A site that mixes charged side chains, exposed hydrocarbon and bare backbone is a hard one to cover. Burying the greasy parts also strips water from their polar neighbours, and a binder has to make up that cost. This was the problem facing a 115-residue nanobody (VHH) designed against a lipoprotein SmpA/OmlA domain-containing protein from a Flammeovirgaceae bacterium. All structures and changes in binding here were computed, and none was measured.

Target sequence: MINHILLYKPNIDKLSTKTFILSIKFKYFAYLVVVLCSCYPTPKVQGFDQNQWEKDLVECNNYRTKQGAPLLINQKDVVLGSNQNEIISLLGSPTKQRLDKRNRKFFFYQLNCENTIELSIRFNAIGAAKEIMIVN

Starting nanobody: QVQLVESGGGLVQAGGSLRLSCAASGFTFSLYDMAWYRQAPGKEREWVAAIGAEDGSTKYADSVKGRFTISRDNAKNTVYLQMNSLKPEDTAVYYCYVQMRSQYWGQGTQVTVSA

Modelled complex:
Amino acid sequence: MINHILLYKPNIDKLSTKTFILSIKFKYFAYLVVVLCSCYPTPKVQGFDQNQWEKDLVECNNYRTKQGAPLLINQKDVVLGSNQNEIISLLGSPTKQRLDKRNRKFFFYQLNCENTIELSIRFNAIGAAKEIMIVN
Amino acid sequence: QVQLVESGGGLVQAGGSLRLSCAASGFTFSLYDMAWYRQAPGKEREWVAAIGAEDGSTKYADSVKGRFTISRDNAKNTVYLQMNSLKPEDTAVYYCYVQMRSQYWGQGTQVTVSA
């Protein structure tokens, strides 16, 4: 429903049309942003830096392995029970997804730039996260 | 729609040079850090270099430091990888990469370095 269209950190690529909408009103900002934003709340993991998580596969500073993933594992009670959209709001799109024959969905997040360590999140049949673990 | 299109790969003898280009479209290029990855036959895809959006800072894998230079031209929405003193070990498919909410990869360009 409502998002921060130019304030959600990644810009959307229909710039010429959105430039006009943006120039009209920052005073209508809340309504426009709300309409375009994701409505899914982000699980609150204390100390987790979403920006560092996002940039780590470009910058390769080992944030995901040394800080991000440990914070998620140590605070799994905040993460477990979340639906897929809430996980995406927290971690971004997974590196890959898998569906097994029992209709369990897996999200995998690459944790290092060599692609040798992953974070695995398993969802049960109703779409709730039930397992989070590091896989070599 | 985010698109990354690499070009400039080819066959070159050891000690030679190549310049890769990655034309980006579908997003505000100047706001995002960009990276190059490569994948050699039988190996996992590995990070090569990155360039920052905000300060233009650069970072390199140890195996390429001093030989490769990443640069960007925000007016052309293009990131470059200048590869000098090429070695057979640099033989790989080279990918342009951006992380936004999702991960976006180019299709790759083949670099082959003959002995």
């Amino acid at each position: 429903m409502i998002n921060h269209i130019l304030l959600y950190k990644p810009n959307i690529d229909k710039l010429s049309t959105k430039t006009f909408i943006l120039s009209i009103k920052f005073k209508y900002f809340a309504y426009l942003v709300v309409v375009l934003c994701s409505c899914y709340p982000t699980p609150k993991v204390q100390g987790f830096d979403q920006n560092q998580w996002e940039k780590d596969l470009v910058e390769c500073n080992n944030y995901r392995t040394k800080q991000g993933a440990p914070l998620l594992i140590n605070q799994k009670d905040v993460v477990l029970g979340s639906n897929q959209n809430e996980i995406i709001s927290l971690l971004g799109s997974p590196t890959k997804q898998r569906l097994d024959k029992r209709n369990r969905k897996f999200f995998f997040y690459q944790l290092n730039c060599e692609n040798t360590i992953e974070l695995s999140i398993r969802f049960n049949a109703i779409g709730a996260a039930k397992e989070i673990m590091i896989v070599n | 729609q985010v698109q990354l299109v690499e070009s400039g790969g080819g066959l070159v003898q050891a000690g030679g040079s190549l310049r890769l280009s990655c034309a980006a479209s579908g997003f505000t290029f100047s706001l995002y850090d960009m990276a190059w990855y490569r994948q050699a036959p039988g190996k996992e895809r590995e990070w090569v270099a990155a360039i920052g959006a905000e300060d233009g800072s650069t970072k390199y894998a140890d195996s390429v430091k001093g030989r490769f230079t990443i640069s960007r031209d925000n007016a052309k929405n293009t990131v470059y990888l200048q590869m000098n003193s090429l070695k057979p070990e640099d033989t790989a498919v080279y990918y342009c990469y951006v992380q936004m909410r999702s991960q976006y990869w180019g299709q790759g360009t083949q670099v082959t370095v003959s002995a």

Numbering runs sequentially along each chain, with no antibody scheme. In the starting model, nanobody residues from all three CDRs, along with framework residues Tyr37 and Trp47, gathered around a helical stretch of the target bearing Glu54, Leu57, Val58 and Glu59. The nanobody's Lys59 hydrogen-bonded where that helix turned into a loop, and CDR3 also reached target Ser93 in another loop. Each variant was made from the best design so far, the incumbent, and compared with it.

The first variant combined tyrosine 97 to histidine with serine 102 to glycine, and it was predicted to bind more weakly. Both positions lay in CDR3, where Tyr97 had rested against target Leu57 and Val58, and Ser102 had hydrogen-bonded to target Ser93. Histidine is smaller and more polar than tyrosine, and glycine has no hydroxyl, so either swap could have hurt. The model could not place this variant reliably, and the starting design stayed.

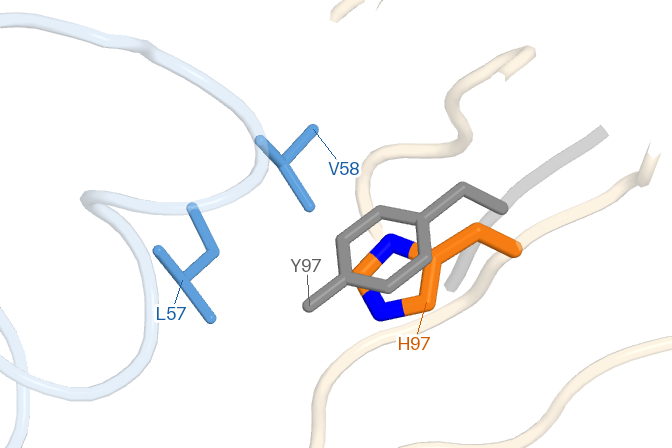
Tyrosine 97 to histidine, with the old side chain in gray, the new one in orange, and target Leu57 and Val58 in blue. Dashes in these pictures mark polar contacts in a single prediction; only those that persist from model to model count as bonds in the text.

With alanine 35 to proline and serine 102 to glutamine, computed binding went down. Ala35, in CDR1, had sat against target Val58. Proline may have distorted the backbone there, while glutamine may have been too long to reproduce the bond to target Ser93. No dependable bound arrangement emerged to support either explanation.

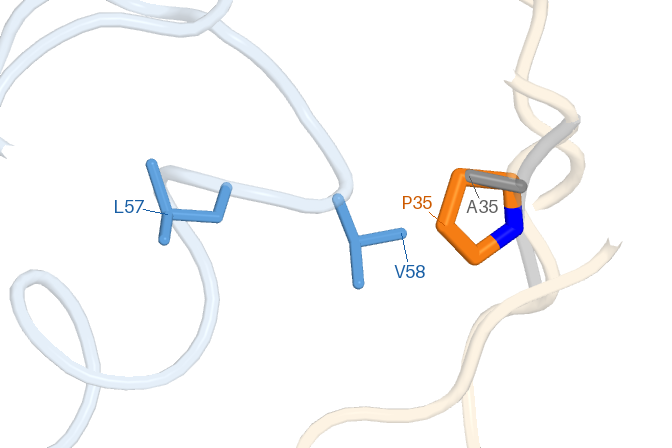
Alanine 35 to proline, with the variant overlaid on the earlier design's pose and target Leu57 and Val58 shown.

Swapping aspartate 33 to serine made the nanobody far more likely to bind, by the model. In CDR1, Asp33 had touched target Val58 but held its negative charge close to target Glu59. Ser33 instead lay against Glu59 and hydrogen-bonded to it. The likely benefit was that a neutral hydroxyl removed the repulsion and also gave the glutamate a partner. This variant became the incumbent.

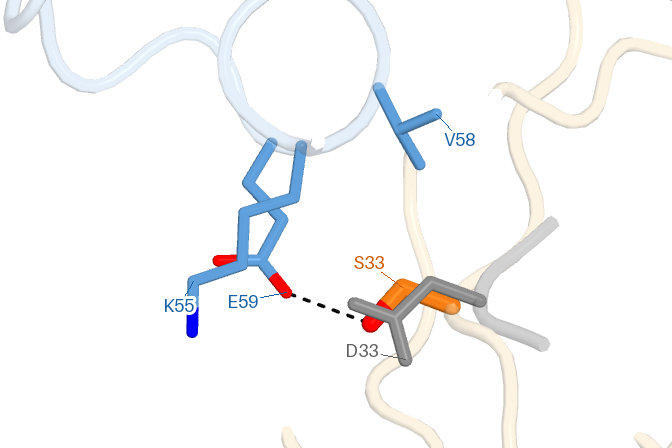
Aspartate 33 to serine, shown with target Lys55, Val58 and Glu59.

Next came glutamine 99 to asparagine, which was predicted to bind much more tightly. Gln99, in CDR3, had leaned on target Glu54. Asn99 kept that contact and added a hydrogen bond to the Glu54 backbone, which suggested that a chain shorter by one methylene positioned the amide better. Elsewhere, nanobody Ala50 drew back from target Val58, and Gln103 lost its bond to the backbone of target Ser93. Despite those losses, Asn99 was carried forward with Ser33.

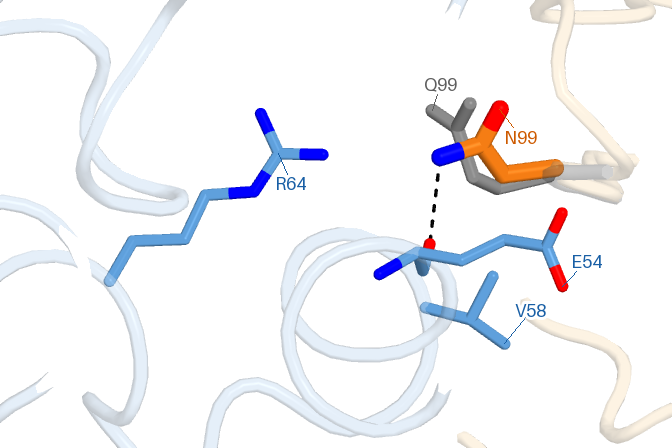
Glutamine 99 to asparagine, with the old binder overlaid on the new pose and target Glu54, Val58 and Arg64 shown.

Tyrosine 97 to serine sent computed binding sharply down. The ring had covered target Leu57 and Val58, whereas serine only grazed Val58. Nanobody Gln103 moved against Leu57, but the backbone of Arg101 lost a hydrogen bond to target Glu54. Uncovering the hydrophobic pair was probably the main cost, and keeping a hydroxyl did not make up for it.

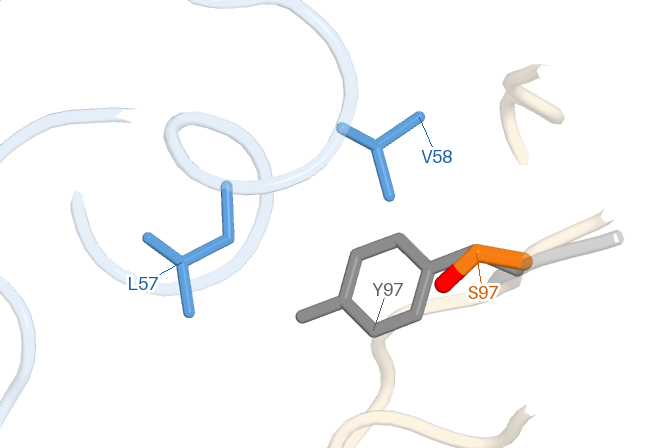
Tyrosine 97 to serine, with target Leu57 and Val58.

Glycine 52 to glutamate left computed binding about the same. This CDR2 glycine had hardly reached target Glu59, and the new side chain pressed against it, bringing like charges together. Added contact and repulsion may have roughly cancelled. The incumbent kept its glycine.

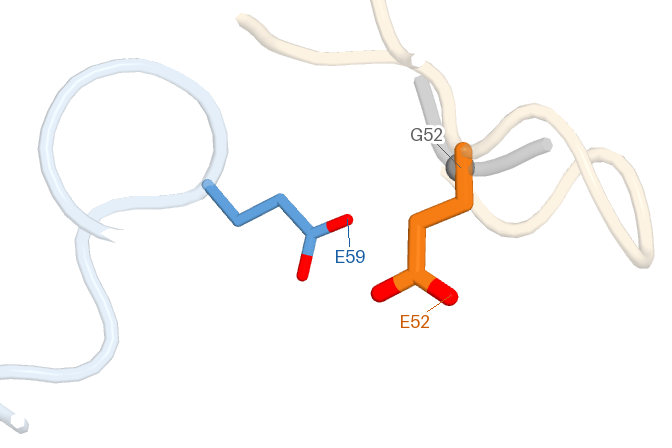
Glycine 52 to glutamate, shown with target Glu59.

The variant carrying tyrosine 97 to isoleucine was far less likely to bind, by the model. Like serine, isoleucine lost target Leu57 and only brushed Val58. Hydrophobic character alone therefore seemed insufficient, probably because a short, branched side chain lacked the reach and broad face of the tyrosine ring.

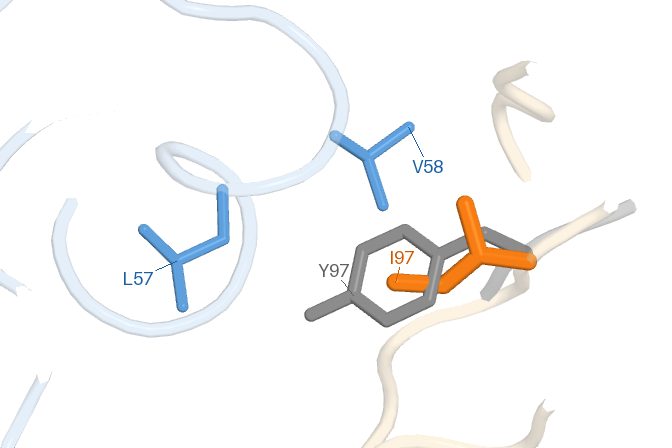
Tyrosine 97 to isoleucine, with target Leu57 and Val58.

Pairing serine 33 to phenylalanine with alanine 50 to arginine gave a variant predicted to bind much more weakly. Ser33 had hydrogen-bonded to target Glu59, and Ala50, in CDR2, had lain at the fringe of target Val58 and Glu59. Phenylalanine removed the hydroxyl, and both swaps added considerable bulk. Crowding was plausible, but the model found no trustworthy placement, and neither swap could be blamed alone.

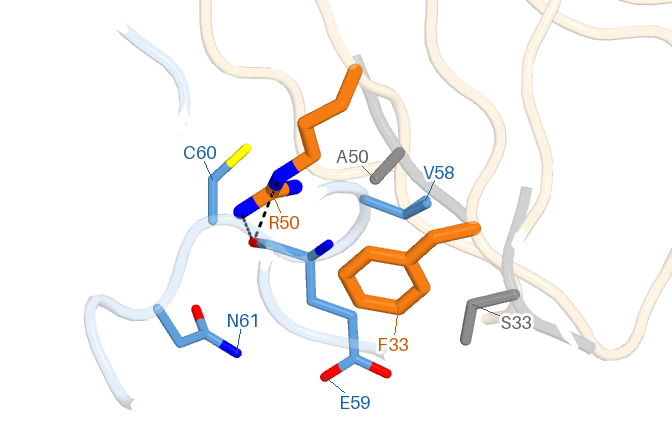
Serine 33 to phenylalanine and alanine 50 to arginine, with target Val58, Glu59, Cys60 and Asn61.

After leucine 31 to methionine, the nanobody was about as likely to bind as before, by the model. Neither side chain at this CDR1 position made lasting contact with the target, so there was presumably little to gain or lose. Leu31 stayed.

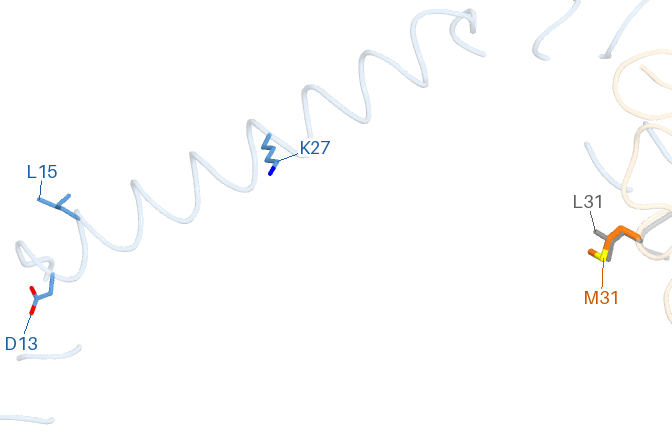
Leucine 31 to methionine, with target Asp13, Leu15 and Lys27.

Computed binding fell with asparagine 99 to histidine. His99 still touched target Glu54, still hydrogen-bonded to its backbone, and additionally reached target Leu57. The contacts therefore did not explain the decline, although a rigid ring may have fitted less comfortably than the small amide.

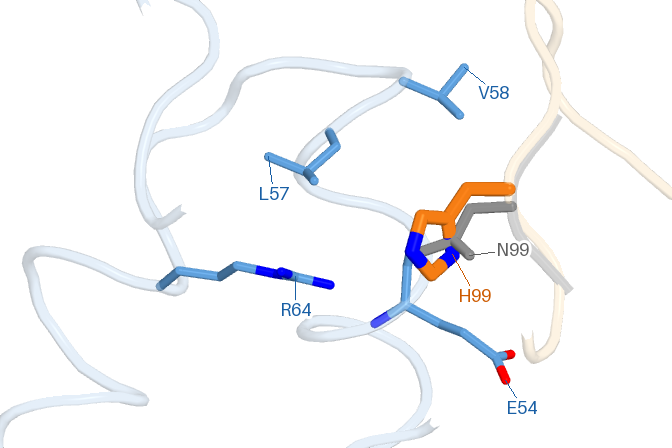
Asparagine 99 to histidine, shown with target Glu54, Leu57, Val58 and Arg64.

The serine 102 to tyrosine variant was predicted to bind more weakly. Tyrosine lay against target Ser93 but lost the hydrogen bond that serine had made to it. Both residues have a hydroxyl, but tyrosine holds it much farther from the backbone, probably too far for this partner.

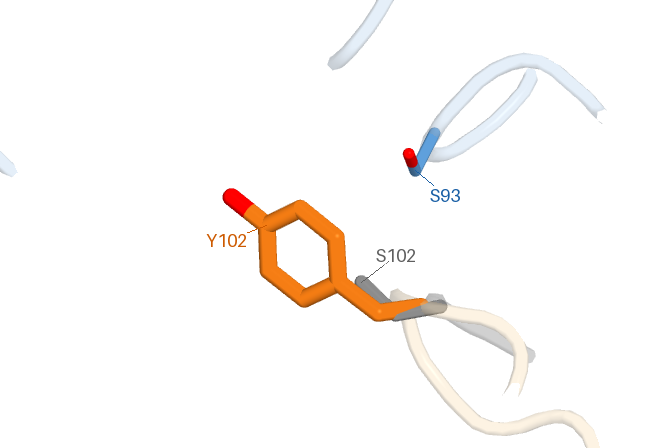
Serine 102 to tyrosine, with target Ser93.

Tyrosine 32 to tryptophan made no appreciable difference to computed binding. Both rings at this CDR1 position merely skimmed target Glu54, so the larger one apparently found nothing more to cover. The swap was not kept.

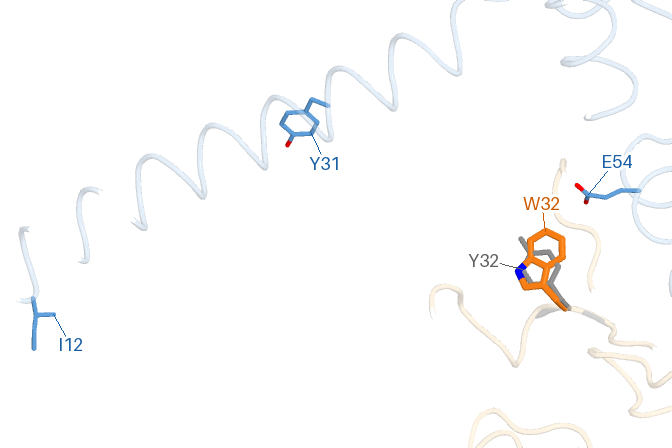
Tyrosine 32 to tryptophan, with the target's Ile12, Tyr31 and Glu54.

By the model, serine 102 to proline made binding far less likely. The hydroxyl that had bonded to target Ser93 was gone, and the variant had no convincing bound position. Proline also removes the backbone NH and restricts the chain, so it may have disturbed neighbouring Arg101, whose backbone had paired with that of target Ser93.

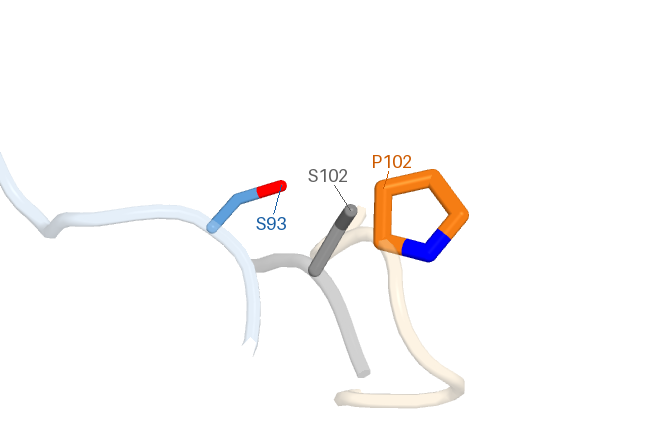
Serine 102 to proline, shown with target Ser93.

When tyrosine 32 to histidine was combined with asparagine 99 to glycine, computed binding went down. His32 made no consistent target contact, and Gly99 only brushed target Glu54 and Val58, without the asparagine's hydrogen bond. Nanobody Arg101 traded its backbone hydrogen bond to target Glu54 for a salt bridge, and Gln103 regained its bond to the backbone of target Ser93. Losing Asn99 seemed the likelier cause, given how little position 32 touched, but the swaps were not tested separately.

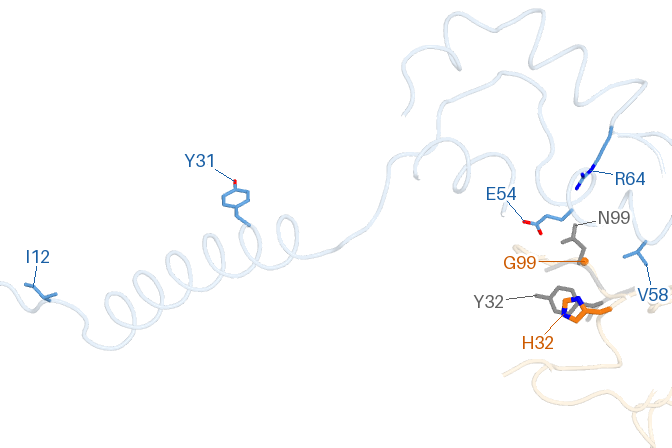
Asparagine 99 to glycine and tyrosine 32 to histidine, with target Ile12, Tyr31, Glu54, Val58 and Arg64.

A variant with glycine 52 to lysine and methionine 100 to lysine was predicted to bind more tightly. Lys52 settled against target Glu59, which glycine had scarcely reached. In CDR3, Lys100 only grazed target Glu54, as methionine had. Positive charge near these acidic residues may have helped, although neither lysine showed a salt bridge. That reading fitted the earlier glutamate at position 52, which had gained similar contact without benefit. The credit belonged to the pair, and both lysines entered the incumbent.

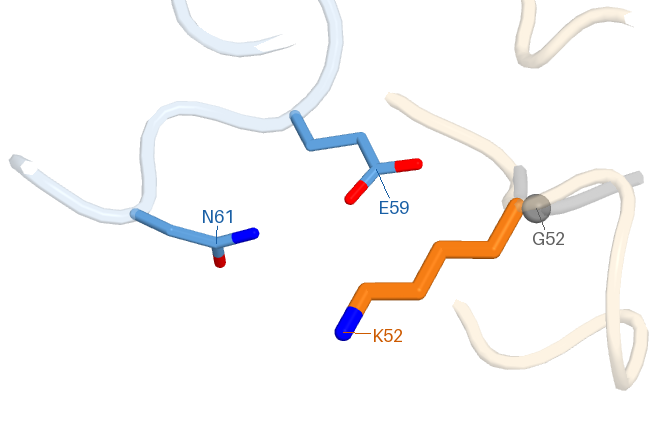
Glycine 52 to lysine, with target Glu59 and Asn61.

Lysine 100 to tyrosine together with serine 102 to tyrosine brought computed binding steeply down. Tyr100 stayed at the margin of target Glu54, and Tyr102 again touched target Ser93 without a hydrogen bond. Nanobody Arg101 also lost its backbone pairing with Ser93, although Gln103 gained bonds to the backbone of target Ser93 and Pro94. Tyr102 had already been unfavourable alone, and removing the positive charge may have added to the damage. Both swaps were dropped.

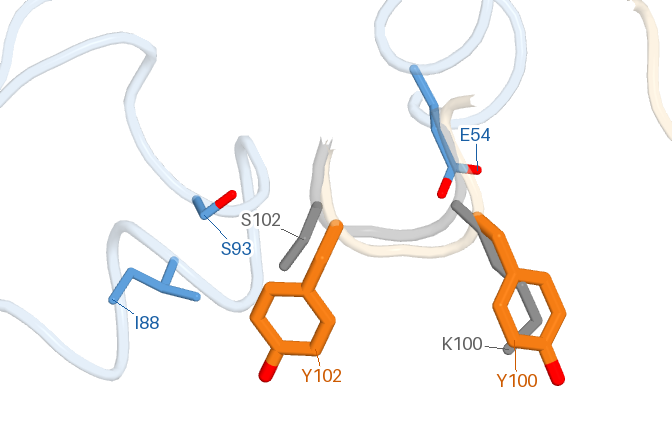
Serine 102 to tyrosine and lysine 100 to tyrosine, with target Glu54, Ile88 and Ser93.

The best design overall carried aspartate 33 to serine, glycine 52 to lysine, glutamine 99 to asparagine and methionine 100 to lysine. It was predicted to bind far more tightly than the starting nanobody, and its interface was modelled with confidence.

Final nanobody: QVQLVESGGGLVQAGGSLRLSCAASGFTFSLYSMAWYRQAPGKEREWVAAIKAEDGSTKYADSVKGRFTISRDNAKNTVYLQMNSLKPEDTAVYYCYVNKRSQYWGQGTQVTVSA

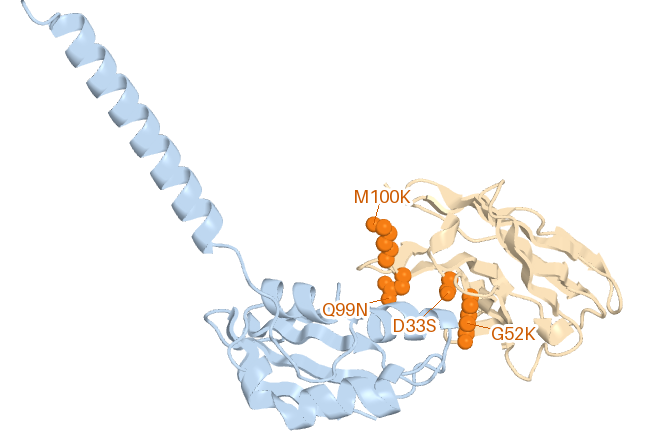
The whole final complex, with the target in pale blue, the nanobody in pale orange and the side chains that differ from the start as orange spheres.

For this target, the predictions favoured a broad ring over Leu57 and Val58, supplied by nanobody Tyr97, with short polar side chains elsewhere: Ser33 for target Glu59, Asn99 for the backbone of target Glu54, and Ser102 for target Ser93. They also favoured lysines at nanobody positions 52 and 100, taken together, beside the target's glutamates.

Several positions that were never swapped also carried the modelled interface. Nanobody Tyr37 and Trp47 hydrogen-bonded to the backbone of target Leu57 and Val58 respectively, and Trp47 covered target Cys60 and Cys113. Nanobody Lys59 bonded to target Asn61 and the backbone just before it, while the nanobody's own Glu54 formed a salt bridge with target Lys55. Arg101 linked CDR3 to target Glu54, Ile88 and Ser93.

The predictions argued against aspartate at nanobody position 33, a small or branched replacement at 97, a side chain larger than asparagine at 99, and giving up the serine at 102. Proline at 35 and bulk at 33 and 50 were disfavoured too, though only in combined swaps. The conservative swaps at 31 and 32 made little difference. Above all, the model preferred a binder that kept the hydrophobic pair covered and met the nearby polar groups with side chains of a matching length.